Designing a minibinder for a Methylobacteriaceae PAS domain-containing protein

The binder covers a surface where a hydrophobic helix near the target's N-terminus lies beside strands bearing both nonpolar and charged side chains. The target is a PAS domain-containing protein from Methylobacteriaceae, and the sequence shown may be just one domain of it.

Target sequence: MTIVELVRMFAEPLDLAIVLTDIDLERPGPTILYANPAFARMSGYAAQEVLGNSPRLLQGSGTSREATRMVARALRAEGRFRGVLQNYRKSGEAYLCEIDVRAILDRAGRPEVFIAFEREVVRRRGRPSLDAAGRYRPLTQTSPACPAPLSAGTDLFT

Starting binder, 79 residues: KLKLKLKDLDEKDEEEKEDLDYVIYILEQLIEIVMFSMQSRIHKKDDDDDDDDDKEFKKVLKLLEKLYKLIKKEKKKLK

The two are predicted to dock like this:
Amino acid sequence: MTIVELVRMFAEPLDLAIVLTDIDLERPGPTILYANPAFARMSGYAAQEVLGNSPRLLQGSGTSREATRMVARALRAEGRFRGVLQNYRKSGEAYLCEIDVRAILDRAGRPEVFIAFEREVVRRRGRPSLDAAGRYRPLTQTSPACPAPLSAGTDLFT
Amino acid sequence: KLKLKLKDLDEKDEEEKEDLDYVIYILEQLIEIVMFSMQSRIHKKDDDDDDDDDKEFKKVLKLLEKLYKLIKKEKKKLK
């Protein structure tokens, strides 16, 4: 049983967007190995359209290249990233995406795949915030719960 | 369903034990990842902070723990 098969078993019915990639962060990668239906609904891409492609396909003119390089650096150095990025749906519409990425390790303790939990957010107004997490709130309309939270900011890695 | 794949494994040899050990190792990591994500979300909320924020992650954790128990049970059958 592969990691992909295992993740599919629990991720397929969830309203939380989940993506698996390989660990090759050099262009044109990383490569998407699995994306659940919640990701497809959020991004506007069918699952078959994203398999074999990179999450870079979600980037557009408003996506900071410095921010995406910081993501890759964090994944290489720490095997994890948490923050908010601007993505683009298949339609071309921009949206803010809270991303929590972690490495899943092989038996030698080395990264084998990345798993990403993703959720659309919007920027809060008028809320004082000393960190980036307070700048955002989840877009409503999730499954029976309305999970709210705000991720850590783009530059917060812990 | 999840049990269908697990039942296909119980008739195998030592290779199946190693495969089940690998799956157990992956599940332990996933459980830890989900728990850390839940912890970091909980600390920030307003007075109106509700448990709904944790419900998706609690669902995932529950499924992972159920899978973990099932696979450990199947591994015991091979001994």

All structures and binding changes here come from a computational model judging predicted interfaces, not from measurement. Each candidate alters the working design, meaning the best binder so far, and its changes are kept only if it improves on that design. Target residues are always labelled as such; all others are the binder's.

1. Q: Compared with the working design, does E56L+F57R improve binding? A: No, predicted binding is on a par. In helix 3, L56 replaces a negative charge near target D15 with packing against target L14 and L16, while R57 loses the phenylalanine's contact with target L16. Gain and loss may cancel.

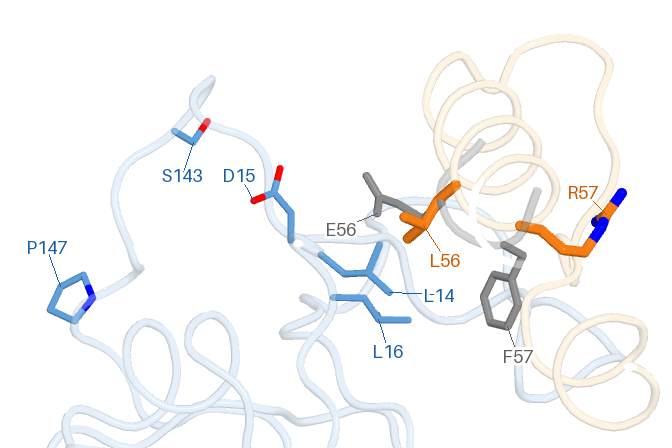
E56L+F57R near target L14, D15 and L16, with old side chains gray, new ones orange and target residues blue. The close-ups each come from a single predicted structure, whose polar contacts are dashed; the text goes by what most predictions agree on, which may be fewer bonds.

2. Q: Would R41N+K45V be a step backward? A: No, the prediction is more like standing still. In the loop, N41 removes a positive charge near target R119, V45 reaches target R124, and H43 gains a hydrogen bond to target E98. These favorable-looking contacts leave the tie unexplained.

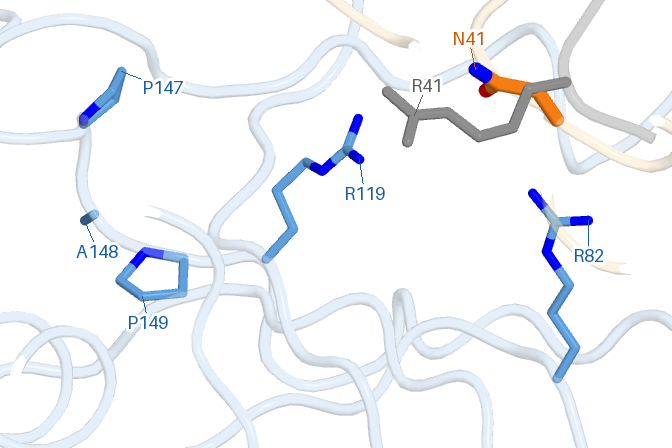
R41N near target R82 and R119.

3. Q: True or false: with Y25N+K44G, the binder falls short of the working design. A: False; it is predicted to bind just as well. In helix 2, N25 gives up the tyrosine's packing against target D106 and R107 and its hydrogen bond to the former's backbone. Loop position 44 only grazes the target either way. The tyrosine seems dispensable here.

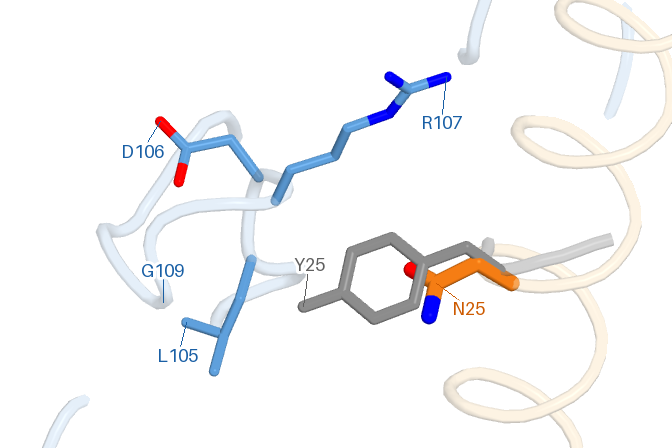
Y25N near target L105, D106 and R107.

4. Q: Does Y22H+Q29M bind more tightly than the working design? A: No; predicted binding is far weaker. In helix 2, H22 loses the tyrosine's hydrogen bond to target E112 and its packing against target I3 and R107. M29 lies against target I104 and L105 but cannot donate glutamine's hydrogen bond to the latter's backbone. Either change could be responsible.

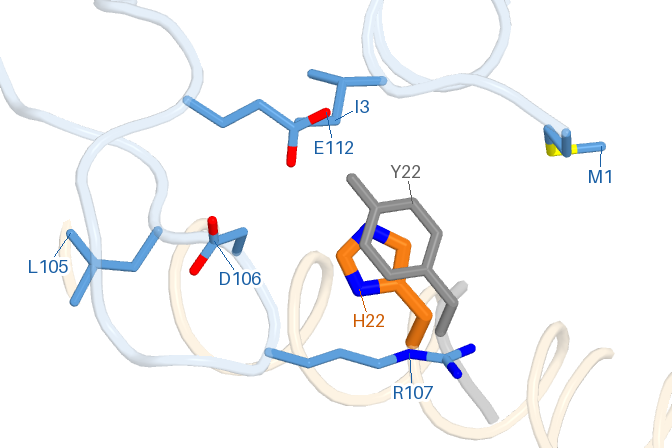
Y22H near target I3, R107 and E112.

5. Q: Where does I26L+D52N land relative to the working design? A: On par, as computed. L26 in helix 2 still meets target I3 and L6, though no longer target I104, suggesting that a similar aliphatic side chain will serve. Position 52 in helix 3 has no lasting contact before or after.

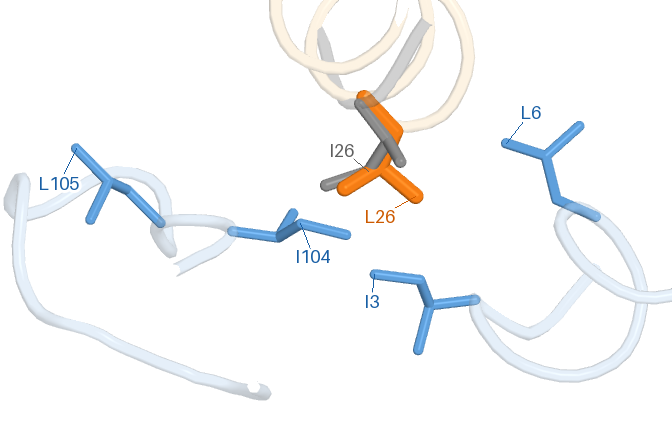
I26L near target I3, L6 and I104.

6. Q: Does K5V+D53I improve on the working design? A: No, modelled binding is comparable. Position 5 in helix 1 stays off the interface. I53 in helix 3 gains packing against target R119, apparently too little to matter.

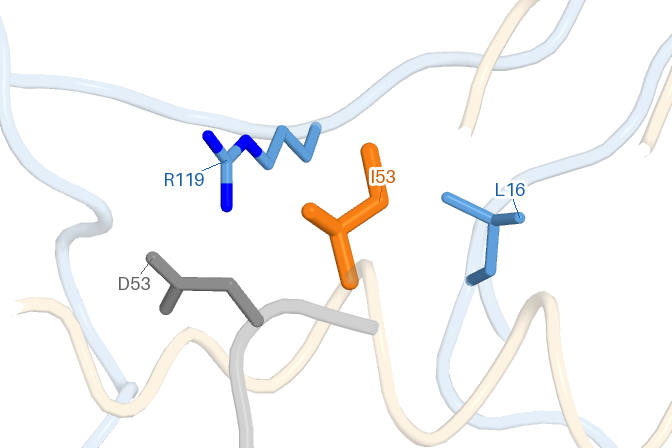
D53I near target L16 and R119, with the old binder laid onto the new pose.

7. Q: Would L30N+I33L set the binder back? A: Yes, predicted binding worsens greatly. In helix 2, L30 ordinarily rests against target F10 and I104, and I33 against target R102 and F117. The candidate cannot be placed reliably, so its contacts are unknown. A polar amide in a hydrophobic patch is a plausible cause, though I33L may contribute.

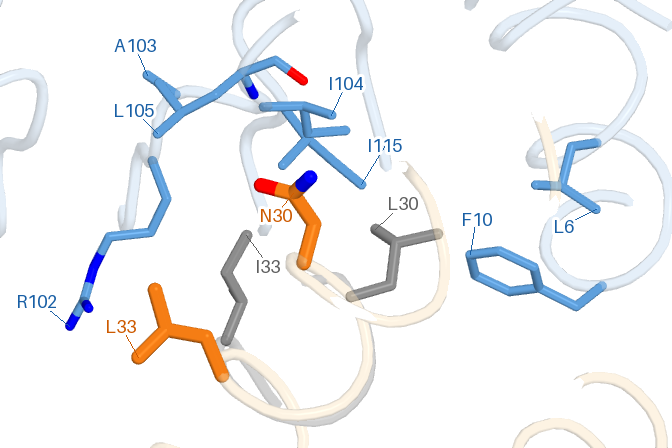
L30N+I33L laid onto the earlier pose, near target F10, R102 and I104.

8. Q: True or false: D21S+F57K binds less well than the working design. A: True, according to the prediction. Position 21 in helix 2 merely brushes target R107 in both versions, while K57 loses contact with target L16. That loss may count here because, unlike in candidate 1, no leucine at 56 compensates.

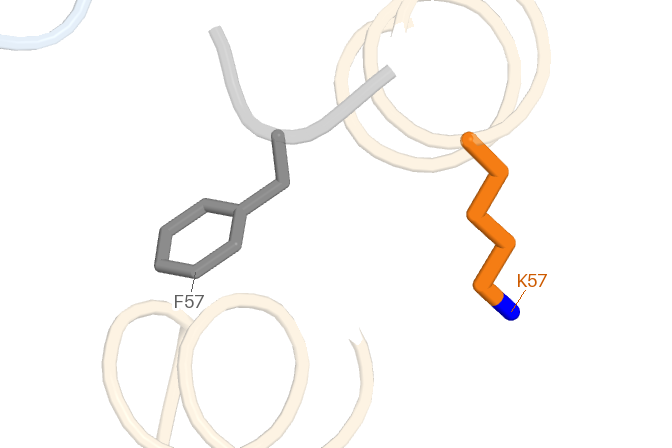
F57K, with the old binder laid onto the new pose and no target residue close enough to draw.

9. Q: Does L2D+L27F hold the target more tightly? A: No, predicted binding is essentially unchanged. Position 2 in helix 1 makes no lasting contact either way. In helix 2, leucine's packing against target L6 gives way to a glancing touch from F27, perhaps offset by gains elsewhere, such as L67 meeting target F10.

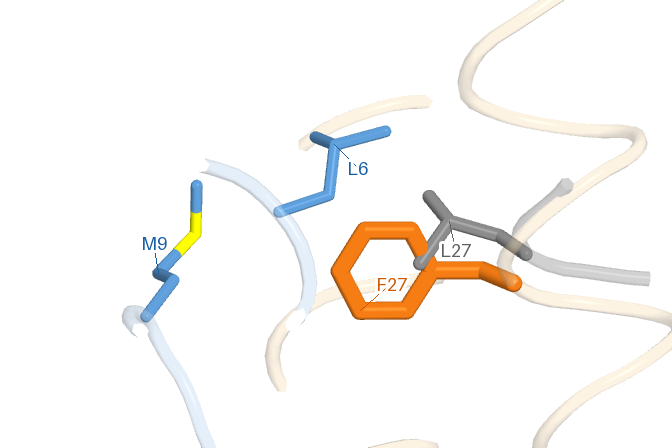
L27F near target L6 and M9.

10. Q: Where does L30P+L64E stand against the working design? A: Far below it in predicted binding. Both leucines, from helices 2 and 3, ordinarily cover target F10, and no trustworthy arrangement emerges for the candidate. Proline may disrupt its helix and glutamate is costly to bury, but their effects cannot be separated.

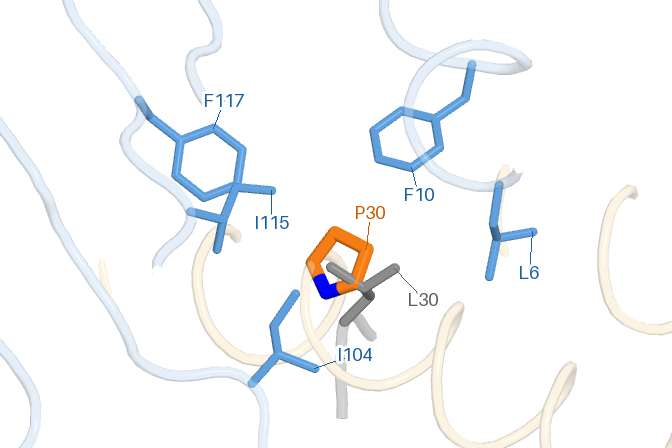
L30P laid onto the earlier pose, near target F10 and I104.

11. Q: Is binding improved by K5F+E56I? A: No, it is predicted to decline. F5 brings a previously uninvolved position against target M1 and M9, and I56 trades repulsion near target D15 for contact with target L16. The contacts do not explain the decline.

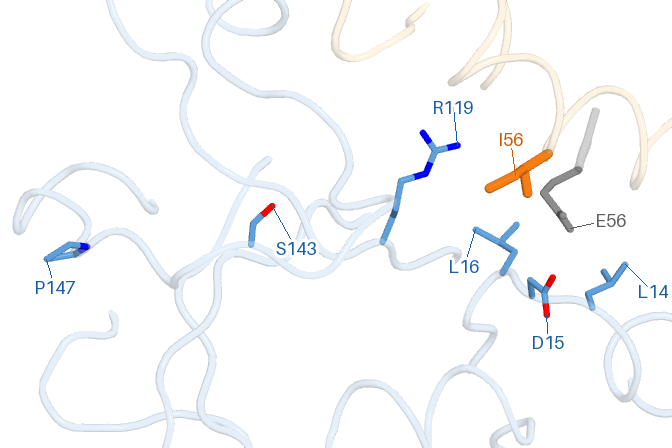
E56I near target L14, D15 and L16.

12. Q: Would R41Y+V60I be a step backward? A: No, computed binding stands still. Y41 exchanges repulsion near target R119 for packing against target R82, E98 and A133. In helix 3, I60 keeps valine's contacts with target F10 and L14. Contacts lost by V23 and Y25 may offset any benefit.

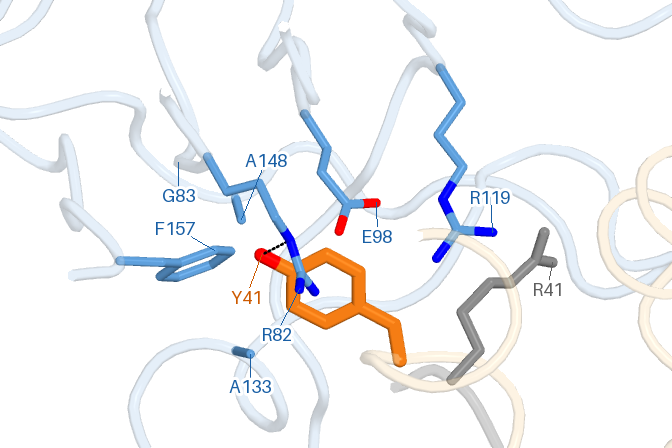
R41Y near target R82, E98, R119 and A133.

13. Q: True or false: with I33K+F57L, the binder no longer matches the working design. A: True, it is expected to bind less well. K33 meets target R102 and F117 as isoleucine does, but puts a positive charge beside the arginine. L57 keeps target L16 and adds target F117. Repulsion is a reasonable suspect, although L63 also loses contact with target F10.

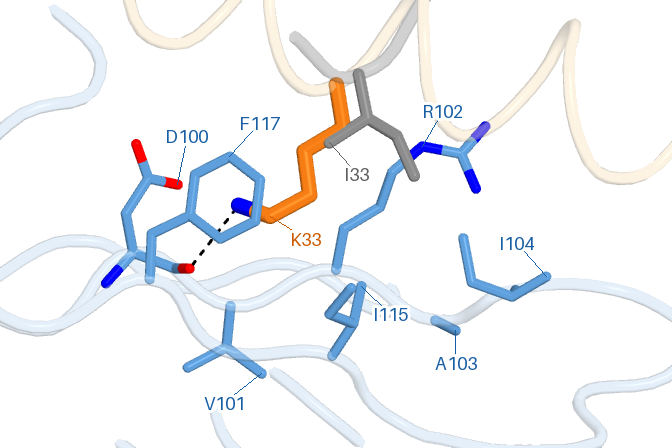
I33K near target D100, R102 and F117.

14. Q: Does Q29W+K45W bind more tightly than the working design? A: No; modelled binding is much weaker. There is no dependable structure from which to read new contacts. Q29 ordinarily hydrogen-bonds to the backbone of target L105, whereas K45 in the loop has no steady partner, making the bulky ring at 29 the likelier cause.

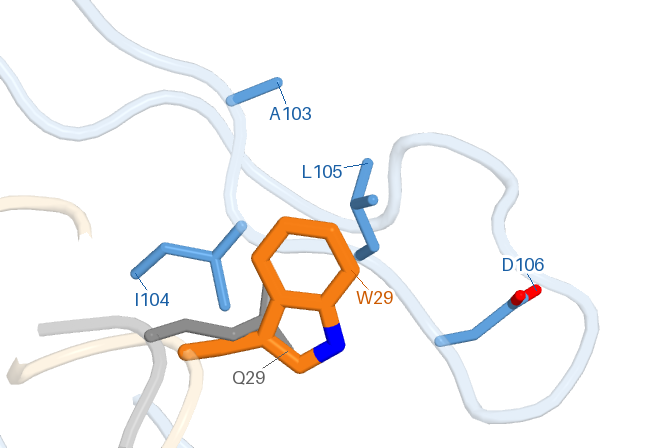
Q29W laid onto the earlier pose, near target I104 and L105.

15. Q: Where does F36D+D49V land relative to the working design? A: Above it in predicted binding, so both changes enter the working design. F36 in helix 2 only skims target R102, whereas D36 forms salt bridges with target R80 and R102. Loop position 49 stays off the target. Matching charges probably explain the gain, though F36D is not tested alone and V34 and K44 also gain contacts.

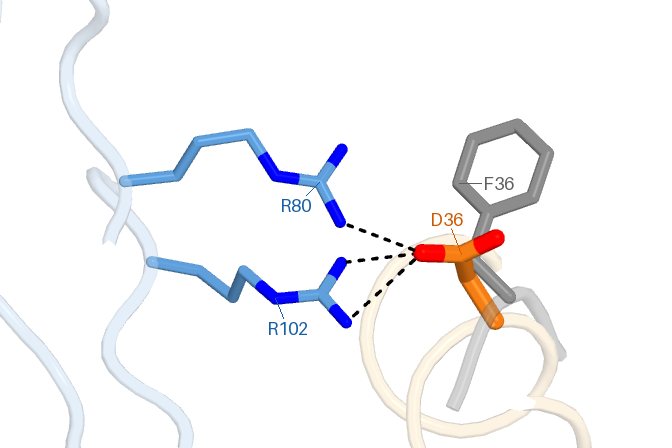
F36D near target R80 and R102.

16. Q: Does I26F+Q29M improve on this new working design? A: No, predicted binding declines. F26 keeps target I3 and I104 but loses target L6, and L30 parts from target F10. M29 again forfeits the hydrogen bond to the backbone of target L105. Every candidate replacing Q29 fares worse, suggesting that this bond matters, though each carries another change.

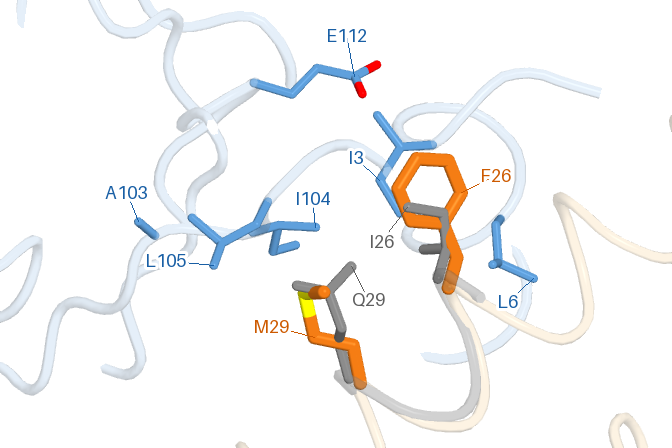
I26F+Q29M near target I3, L6, I104 and L105.

17. Q: Would V60A+L63F be a step backward? A: No, it is a predicted step forward, and both changes join the working design. In helix 3, A60 keeps target F10 but releases target L14, which K59 now meets. F63 retains leucine's contact with target F10 and adds target M9. The smaller alanine may make room for the larger ring, but the credit belongs to the pair.

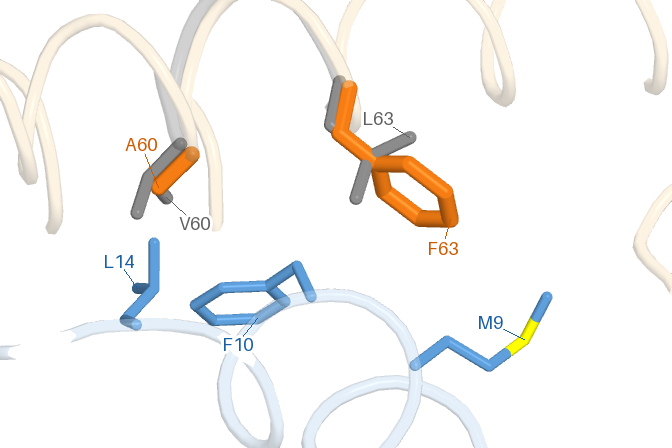
V60A+L63F near target M9, F10 and L14.

18. Q: True or false: Y22D+D53Q binds less well than the working design. A: False; predicted binding is about equal, and the working design stays. D22 swaps a hydrogen bond to target E112 for a salt bridge with target R107. D53, which by now forms a salt bridge with target R119, becomes a glutamine that simply rests against it. The exchanges may balance.

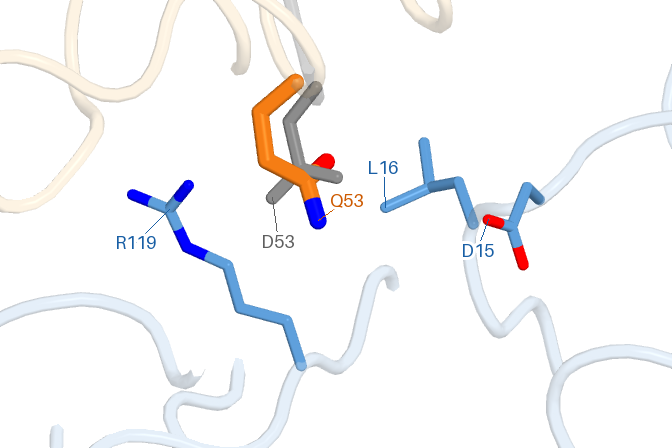
D53Q near target D15, L16 and R119.

The best design overall carries F36D+D49V+V60A+L63F. It is predicted to bind better than the starting binder, and its interface is modelled with confidence.

Final binder: KLKLKLKDLDEKDEEEKEDLDYVIYILEQLIEIVMDSMQSRIHKKDDDVDDDDDKEFKKALKFLEKLYKLIKKEKKKLK

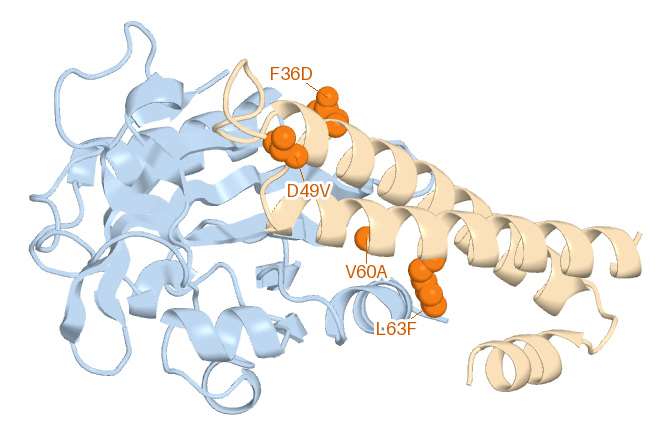
The final complex, with the target pale blue, the binder pale orange and the side chains of F36D+D49V+V60A+L63F as orange spheres.

For this target, the predictions favor a hydrophobic face built from helices 2 and 3. Aliphatic side chains at 26, 30 and 33 cover target I3, L6, F10, I104 and F117, while a nonpolar residue at 57, or perhaps 56 instead, covers target L16. A small residue at 60 paired with an aromatic one at 63 joins L64 around target F10.

Beside that face, they favor matched polar groups: glutamine at 29 for the backbone of target L105, and aspartate at 36 for target R80 and R102. Positions 25, 27, 41 and 53 appear more forgiving, and extra packing alone does not reliably help. Judging from paired changes, the things to avoid are a polar residue or proline at 30, a positive charge at 33, a negative charge at 64, and the loss of glutamine at 29.